The target is a GIY-YIG domain-containing protein, possibly represented here by just one domain. The site spans several strands, the neighboring helices and loops near both ends of the chain, mixing charged side chains with hydrophobic ones.

Target sequence: MEYFVYIIYSQTLDRYYIGHYQNIEERIQRHNQGNGASYTKKAKDWELRYTEAFDTRAEANQRELSIKKKKSRKYIEWIIANNNHE

Starting antibody Fv: VH: EVQLVESGGGLVQPGGSLRLSCAASGLSIRRNIMSWVRQAPGKGLEWVSVFRGSSYTNNADSVKGRFTISRDNSKNTLYLQMNSLRAEDTAVYYCARIAGAGAMGVWGQGTTVTVSS VL: DIQMTQSPSSLSASVGDRVTITCRASQSVRTLLNWYQQKPGKAPKLLIYAASRLQSGVPSRFSGSGSGTDFTLTISSLQPEDFAIYYCQEGNLLPLRFTFGPGTKVDIK

H: and L: mark the antibody's heavy and light chains, each numbered sequentially, and unprefixed residues belong to the target. All structures are modeled, and every statement about binding is a prediction drawn from them, not a measurement. Each round alters the incumbent, the best design so far, which stays in place unless bettered.

In round 1, predicted binding after H:R30H + H:S54W + L:L94G is much weaker. In the starting design, H:Arg30 forms a salt bridge with Asp55, H:Ser54 hydrogen-bonds to Glu2, and L:Leu94 rests against Glu25 and Leu48. The variant gives up a charge, a small hydroxyl and a hydrophobic side chain together, and no reliable binding mode emerges to show which matters most.

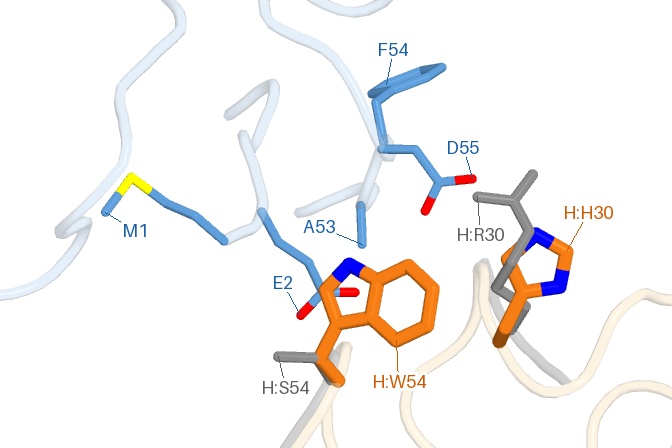
H:S54W and H:R30H, laid onto the earlier pose near Glu2 and Asp55, with old side chains gray, new ones orange and target residues blue. Only one of the repeated predictions is pictured each time, with dashes for its possible hydrogen bonds; only those that persist from model to model count as bonds in the text.

Predicted affinity for the round 2 variant, H:N32D + H:S55T + H:R97Y, stays about the same. H:Asp32 gains a hydrogen bond to His85, and H:Tyr97 lies against and bonds to Asn83 and His85, where arginine reached the Asn83 backbone. Position H:55 still only grazes Glu2. The loss of a bond from H:Ser28 to Glu86 may offset the gains, and the starting design remains the incumbent.

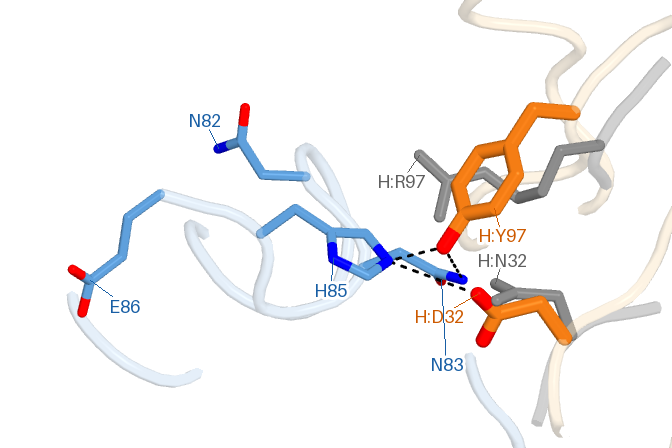
H:R97Y and H:N32D beside Asn83 and His85.

In round 3, H:R31K + L:L94K sharply reduces predicted binding, and the complex cannot be modeled with confidence. Lysine keeps the charge with which H:Arg31 pairs with Glu52, but lacks its broad guanidinium group. At L:94 it brings a charge next to hydrophobic Leu48. Either could be responsible.

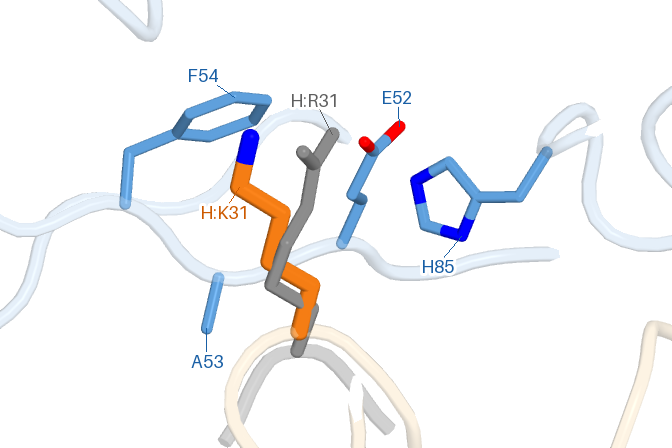
H:R31K near Glu52, Phe54 and His85.

Round 4 gives a binder with H:G26R + H:R30Q + L:Y49D, a weaker predicted hit than the incumbent. H:Arg26 finds no lasting partner, and H:Gln30 reduces the Asp55 salt bridge to a hydrogen bond. L:Asp49 abandons the contact tyrosine made with Ala81, whose methyl group offers a carboxylate nothing. The nearby salt bridge from L:Arg53 to Glu77 also disappears.

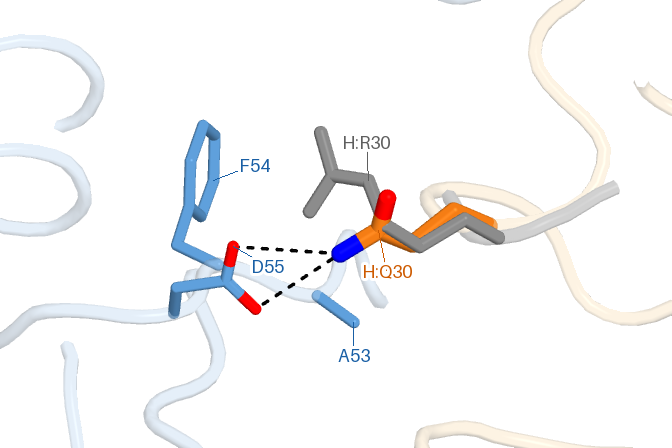
H:R30Q beside Asp55.

Carrying H:N32D + L:Y49V + L:R53Y, the round 5 design is predicted to be a much stronger binder, and it becomes the incumbent. H:Asp32 hydrogen-bonds to Asn83 and His85, where asparagine merely brushed Glu86. L:Val49 keeps the Ala81 contact with less bulk, while L:Tyr53 trades the Glu77 salt bridge for packing across Glu77 and Ala81. L:Gln55 now reaches the Ala81 backbone. Since H:N32D brought no net gain with other partners in round 2, a closer light-chain fit to this helix is a plausible contributor, though no change is isolated.

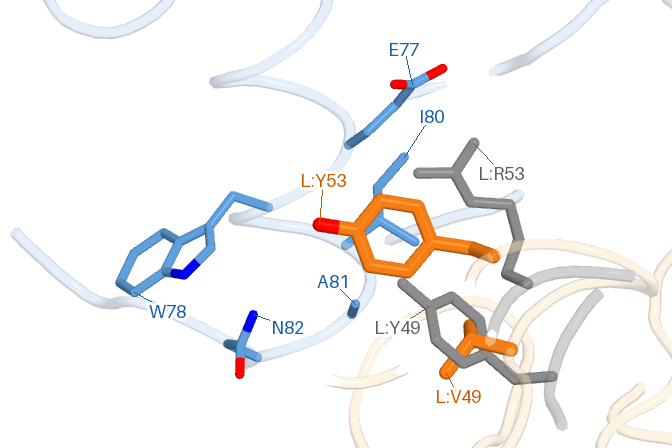
L:R53Y and L:Y49V beside Glu77, Ile80 and Ala81.

In round 6, predicted binding after H:G53S + L:L32R + L:A50P is much weaker. L:Arg32 adds a salt bridge to the Glu47 contact that leucine made, but L:Pro50 largely loses alanine's contact with Arg49. H:Ser53, like glycine, hardly meets the target. Elsewhere H:Asp32 loses its bonds to Asn83 and His85, so one attractive charge pair appears unable to pay for a disturbed interface.

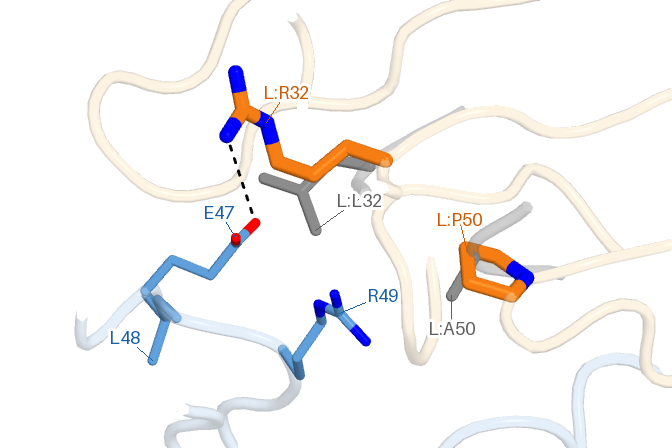
L:L32R and L:A50P near Glu47 and Arg49.

Predicted affinity for the round 7 variant, H:R52I + L:L32V + L:Q55N, goes down steeply. The original residues touch Phe4, Glu47 and the Ala81 backbone, respectively. Each replacement is shorter and may fall short of its partner, but the model settles on no dependable arrangement to confirm this.

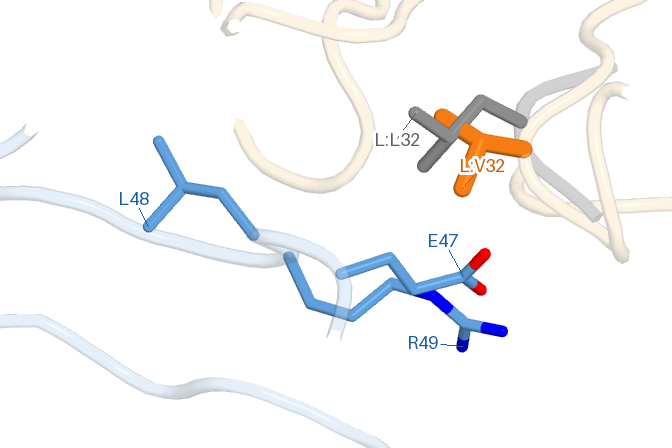
L:L32V near Glu47 and Arg49.

In round 8, H:D32L + H:A101W greatly reduces predicted binding. H:Trp101 keeps alanine's backbone hydrogen bond with Arg49 and adds packing against Arg49, Ile80 and Ala81. The leucine side chain at H:32, however, cannot replace aspartate's bonds to Asn83 and His85, and neighboring residues also lose hold of Asn83. The lost polar contacts may outweigh the added surface, or the large ring may itself disturb the fit.

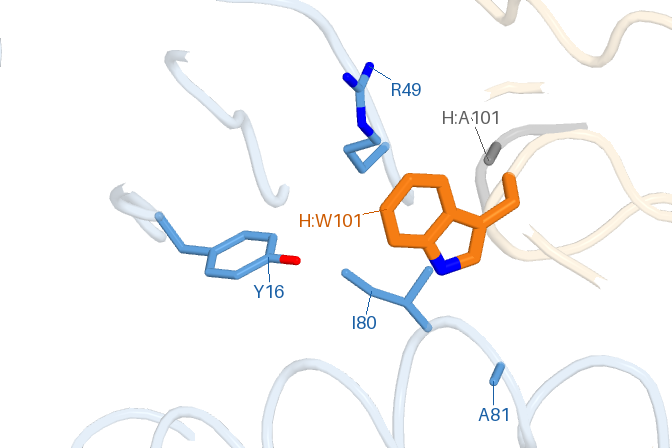
H:A101W among Tyr16, Arg49, Ile80 and Ala81.

Round 9 gives a binder with H:A99E + L:R30L + L:L93F, a far weaker predicted hit. H:Glu99 and L:Leu30 still touch Asn83 and Glu47, respectively, while L:Phe93 keeps Leu48 but loses Arg49. Both H:Asp32 and H:Arg97 lose their bonds to Asn83. Placing a second carboxylate near this residue may be costly, as may removing the positive charge beside Glu47.

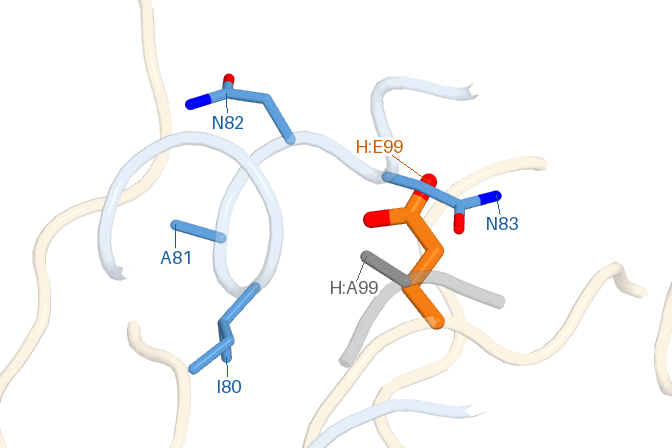
H:A99E beside Ala81 and Asn83.

Carrying H:S55K + L:A50K, the round 10 design is expected to be a much weaker binder. H:Lys55 remains at the fringe of Glu2. L:Lys50 hydrogen-bonds to Tyr16 in place of alanine's packing against Arg49, and L:Thr31 and L:Leu32 lose their hold on Glu47. Together with the proline in round 6, this suggests that L:50 is best left as a compact alanine.

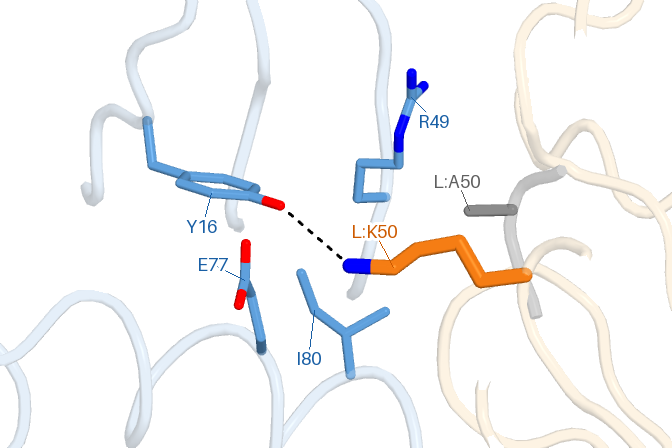
L:A50K near Tyr16, Arg49 and Glu77.

In round 11, predicted binding after H:R30F + H:S54N + L:L32W is weaker. H:Phe30 exchanges the Asp55 salt bridge for packing over Glu2 and Ala53 through Asp55, and H:Asn54 preserves serine's bonds to Glu2. L:Trp32 reaches Tyr9 and Arg49 and hydrogen-bonds to Glu47. The antibody shifts on the target and loses contacts with Asn83, so the rings may gain their contacts at the expense of the overall fit.

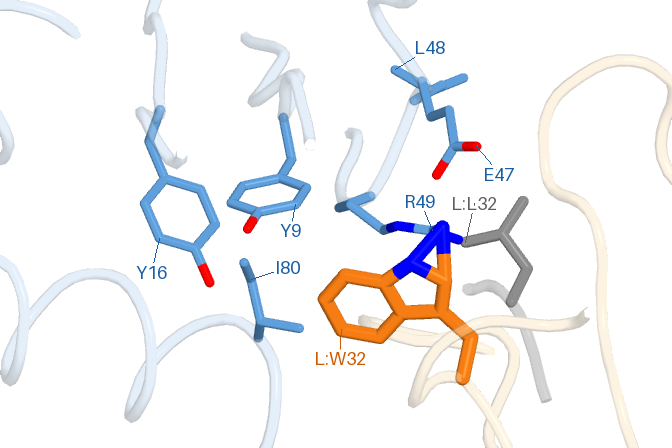
L:L32W among Tyr9, Glu47 and Arg49.

Predicted affinity for the round 12 variant, H:I33V + H:A99N + L:P95L, goes up, making it the incumbent. Where alanine only touched Asn83, H:Asn99 also lies against Ala81 and hydrogen-bonds to its backbone. A short, neutral amide suits the end of a helix, where carbonyls often lack partners. H:Arg31 also gains a backbone bond with Ala53, although H:Arg97 and H:Ile98 lose bonds to Asn83. H:Val33 stays marginal to Thr51 and L:Leu95 stays off the target, so asparagine is the most visible explanation, but indirect effects remain possible.

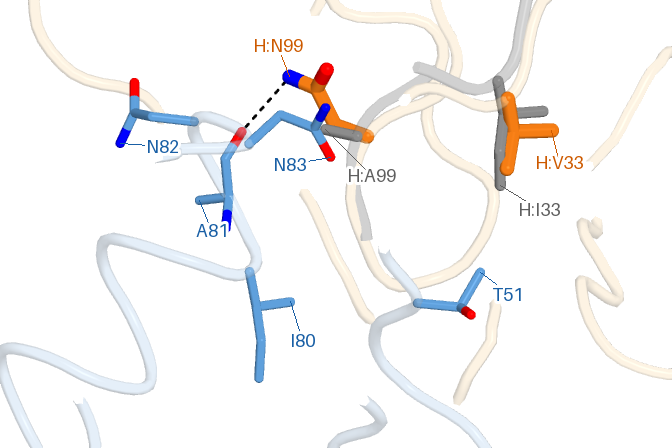
H:A99N and H:I33V with Thr51, Ala81 and Asn83.

In round 13, H:N99K + L:R30Y + L:Y53N sharply reduces predicted binding. H:Lys99 touches Tyr50 and Asn83 but gives up the Ala81 bond. L:Tyr30 keeps packing against Glu47 but loses arginine's salt bridge to it and bond to the Asp45 backbone. L:Asn53 seems too small to cover Glu77 and Ala81 as tyrosine does.

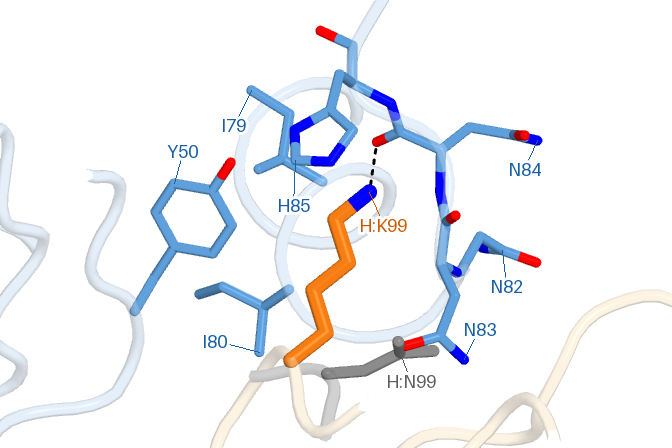
H:N99K near Tyr50, Ile80 and Asn83.

Round 14 gives a binder with H:I29L + H:M104I, a stronger predicted hit and the new incumbent. Neither position makes sustained contact with the target, before or after. Yet H:Arg31 gains a bond to the His85 backbone, H:Arg52 packs against Phe4, and L:Ala50 against Arg49. These conservative changes may adjust how the loops sit, though the contacts do not reveal how.

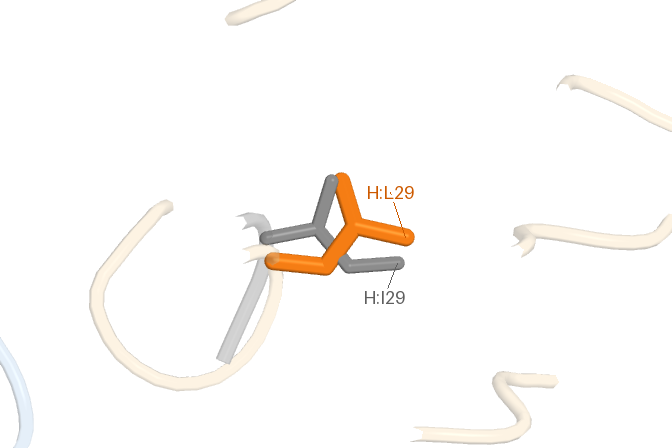
H:I29L, with no target residue close enough to be drawn.

Carrying H:S54G + H:Y56W + L:L94S, the round 15 design is predicted to be a far weaker binder. H:Gly54 keeps the backbone bond to Glu2 but has no hydroxyl to add to it. H:Trp56 retains tyrosine's Phe4 contact and reaches Asn23, while H:Arg52 leaves Phe4. L:Ser94 touches only Leu48, where leucine also covered Ile24 and Glu25, which suggests that this patch needs a larger hydrophobic side chain.

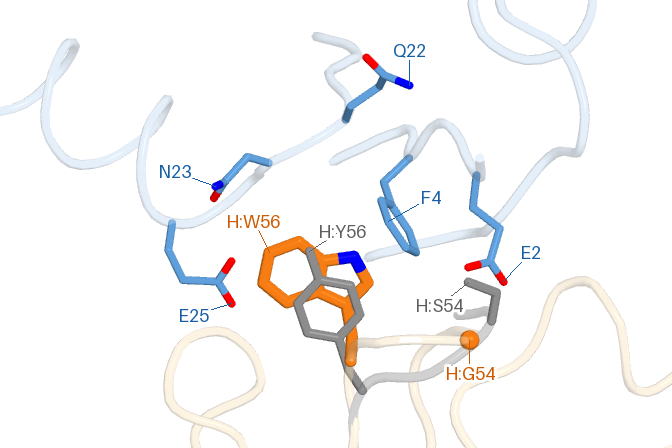
H:Y56W and H:S54G near Glu2, Phe4 and Asn23.

In round 16, predicted binding after H:S54T + L:V49I + L:L93D is much weaker. H:Thr54 keeps the Glu2 bonds, and L:Ile49 extends the Ala81 contact to Ile80. L:Asp93 loses leucine's contact with Tyr50 and sets a charge against Leu48, making it the likeliest liability. The H:Arg31 bond with Ala53 also goes.

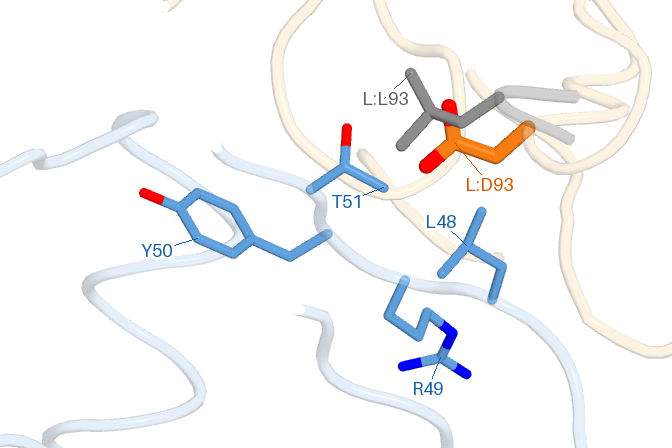
L:L93D beside Leu48 and Tyr50.

Predicted affinity for the round 17 variant, H:D32E + L:Y53N, goes down sharply. H:Glu32 reproduces aspartate's bonds to Asn83 and His85, whereas L:Asn53 again fails to cover the helix, and H:Asn99 stops packing against Ala81. This points toward the missing tyrosine ring, although the longer glutamate could also displace its loop.

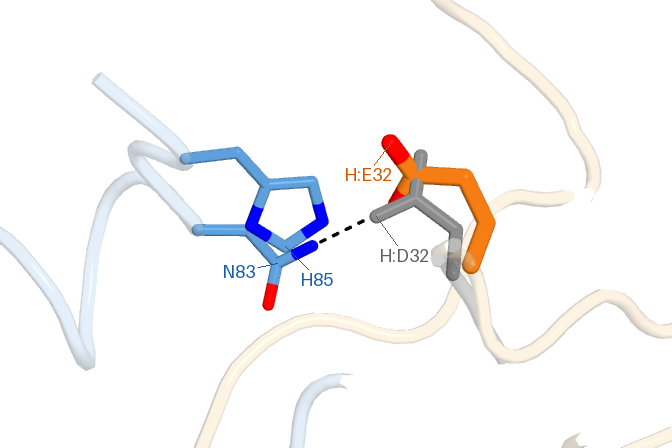
H:D32E beside Asn83 and His85.

In round 18, H:G53P + H:S54T + H:R97Y greatly reduces predicted binding. H:Pro53 loses glycine's slight contacts, and H:Thr54 loses its backbone bond to Glu2. H:Tyr97 swaps arginine's bond to the Asn82 backbone for one to Asn84, and H:Arg31 loses its bonds with Ala53 and His85. This tyrosine was tolerated in round 2 and threonine kept the Glu2 bonds in round 16, so suspicion falls on proline constraining the loop.

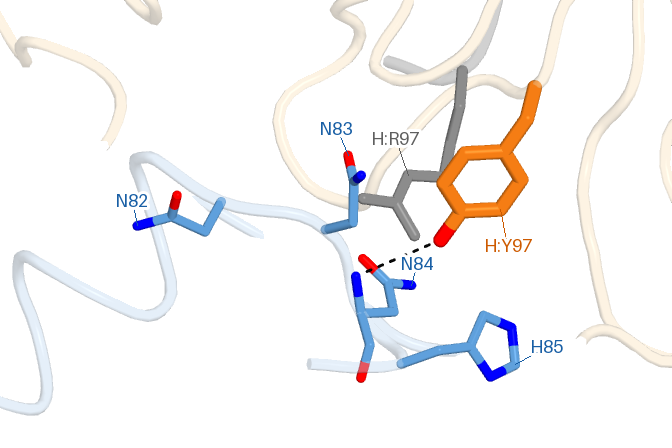
H:R97Y beside Asn82, Asn83, Asn84 and His85.

The best design is that of round 14, with H:I29L + H:N32D + H:I33V + H:A99N + H:M104I + L:Y49V + L:R53Y + L:P95L. Its interface is modeled with confidence, and it is predicted to bind much more strongly than the starting antibody.

Final sequence: VH: EVQLVESGGGLVQPGGSLRLSCAASGLSLRRDVMSWVRQAPGKGLEWVSVFRGSSYTNNADSVKGRFTISRDNSKNTLYLQMNSLRAEDTAVYYCARINGAGAIGVWGQGTTVTVSS VL: DIQMTQSPSSLSASVGDRVTITCRASQSVRTLLNWYQQKPGKAPKLLIVAASYLQSGVPSRFSGSGSGTDFTLTISSLQPEDFAIYYCQEGNLLLLRFTFGPGTKVDIK

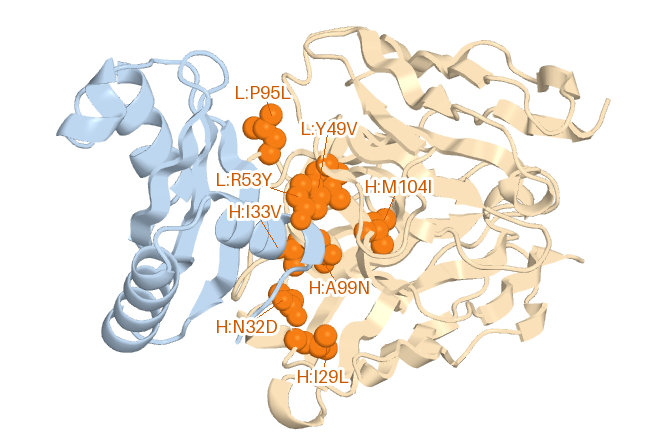
The final complex, with the target pale blue, the binder pale orange and side chains that differ from the start as orange spheres.

The predictions favor a binder that covers the Glu77 to Ala81 helix with an aromatic ring at L:53 and a compact hydrophobic residue at L:49. The helix end and the loop beyond it favor short polar partners: H:Asn99 for the Ala81 backbone and H:Asp32 for Asn83 and His85. Along the strands, H:Arg30, H:Arg31 and L:Arg30 face acidic Asp55, Glu52 and Glu47, while H:Ser54 bonds to Glu2 and L:Thr31 to Glu47 and Arg49. Leucines at L:93 and L:94 suit the patch around Leu48, and H:Gly100 and H:Ala101 pair through their backbones with Ile80 and Arg49.

The same predictions argue against charged or very small residues facing Leu48, charges at H:99, shrinking L:Tyr53, and replacing L:Leu32, L:Ala50 or H:Gly53. Because the changes come in groups, these preferences remain inferences. Overall they favor a close fit that preserves the existing hydrogen bonds over a larger side chain that merely adds contacts.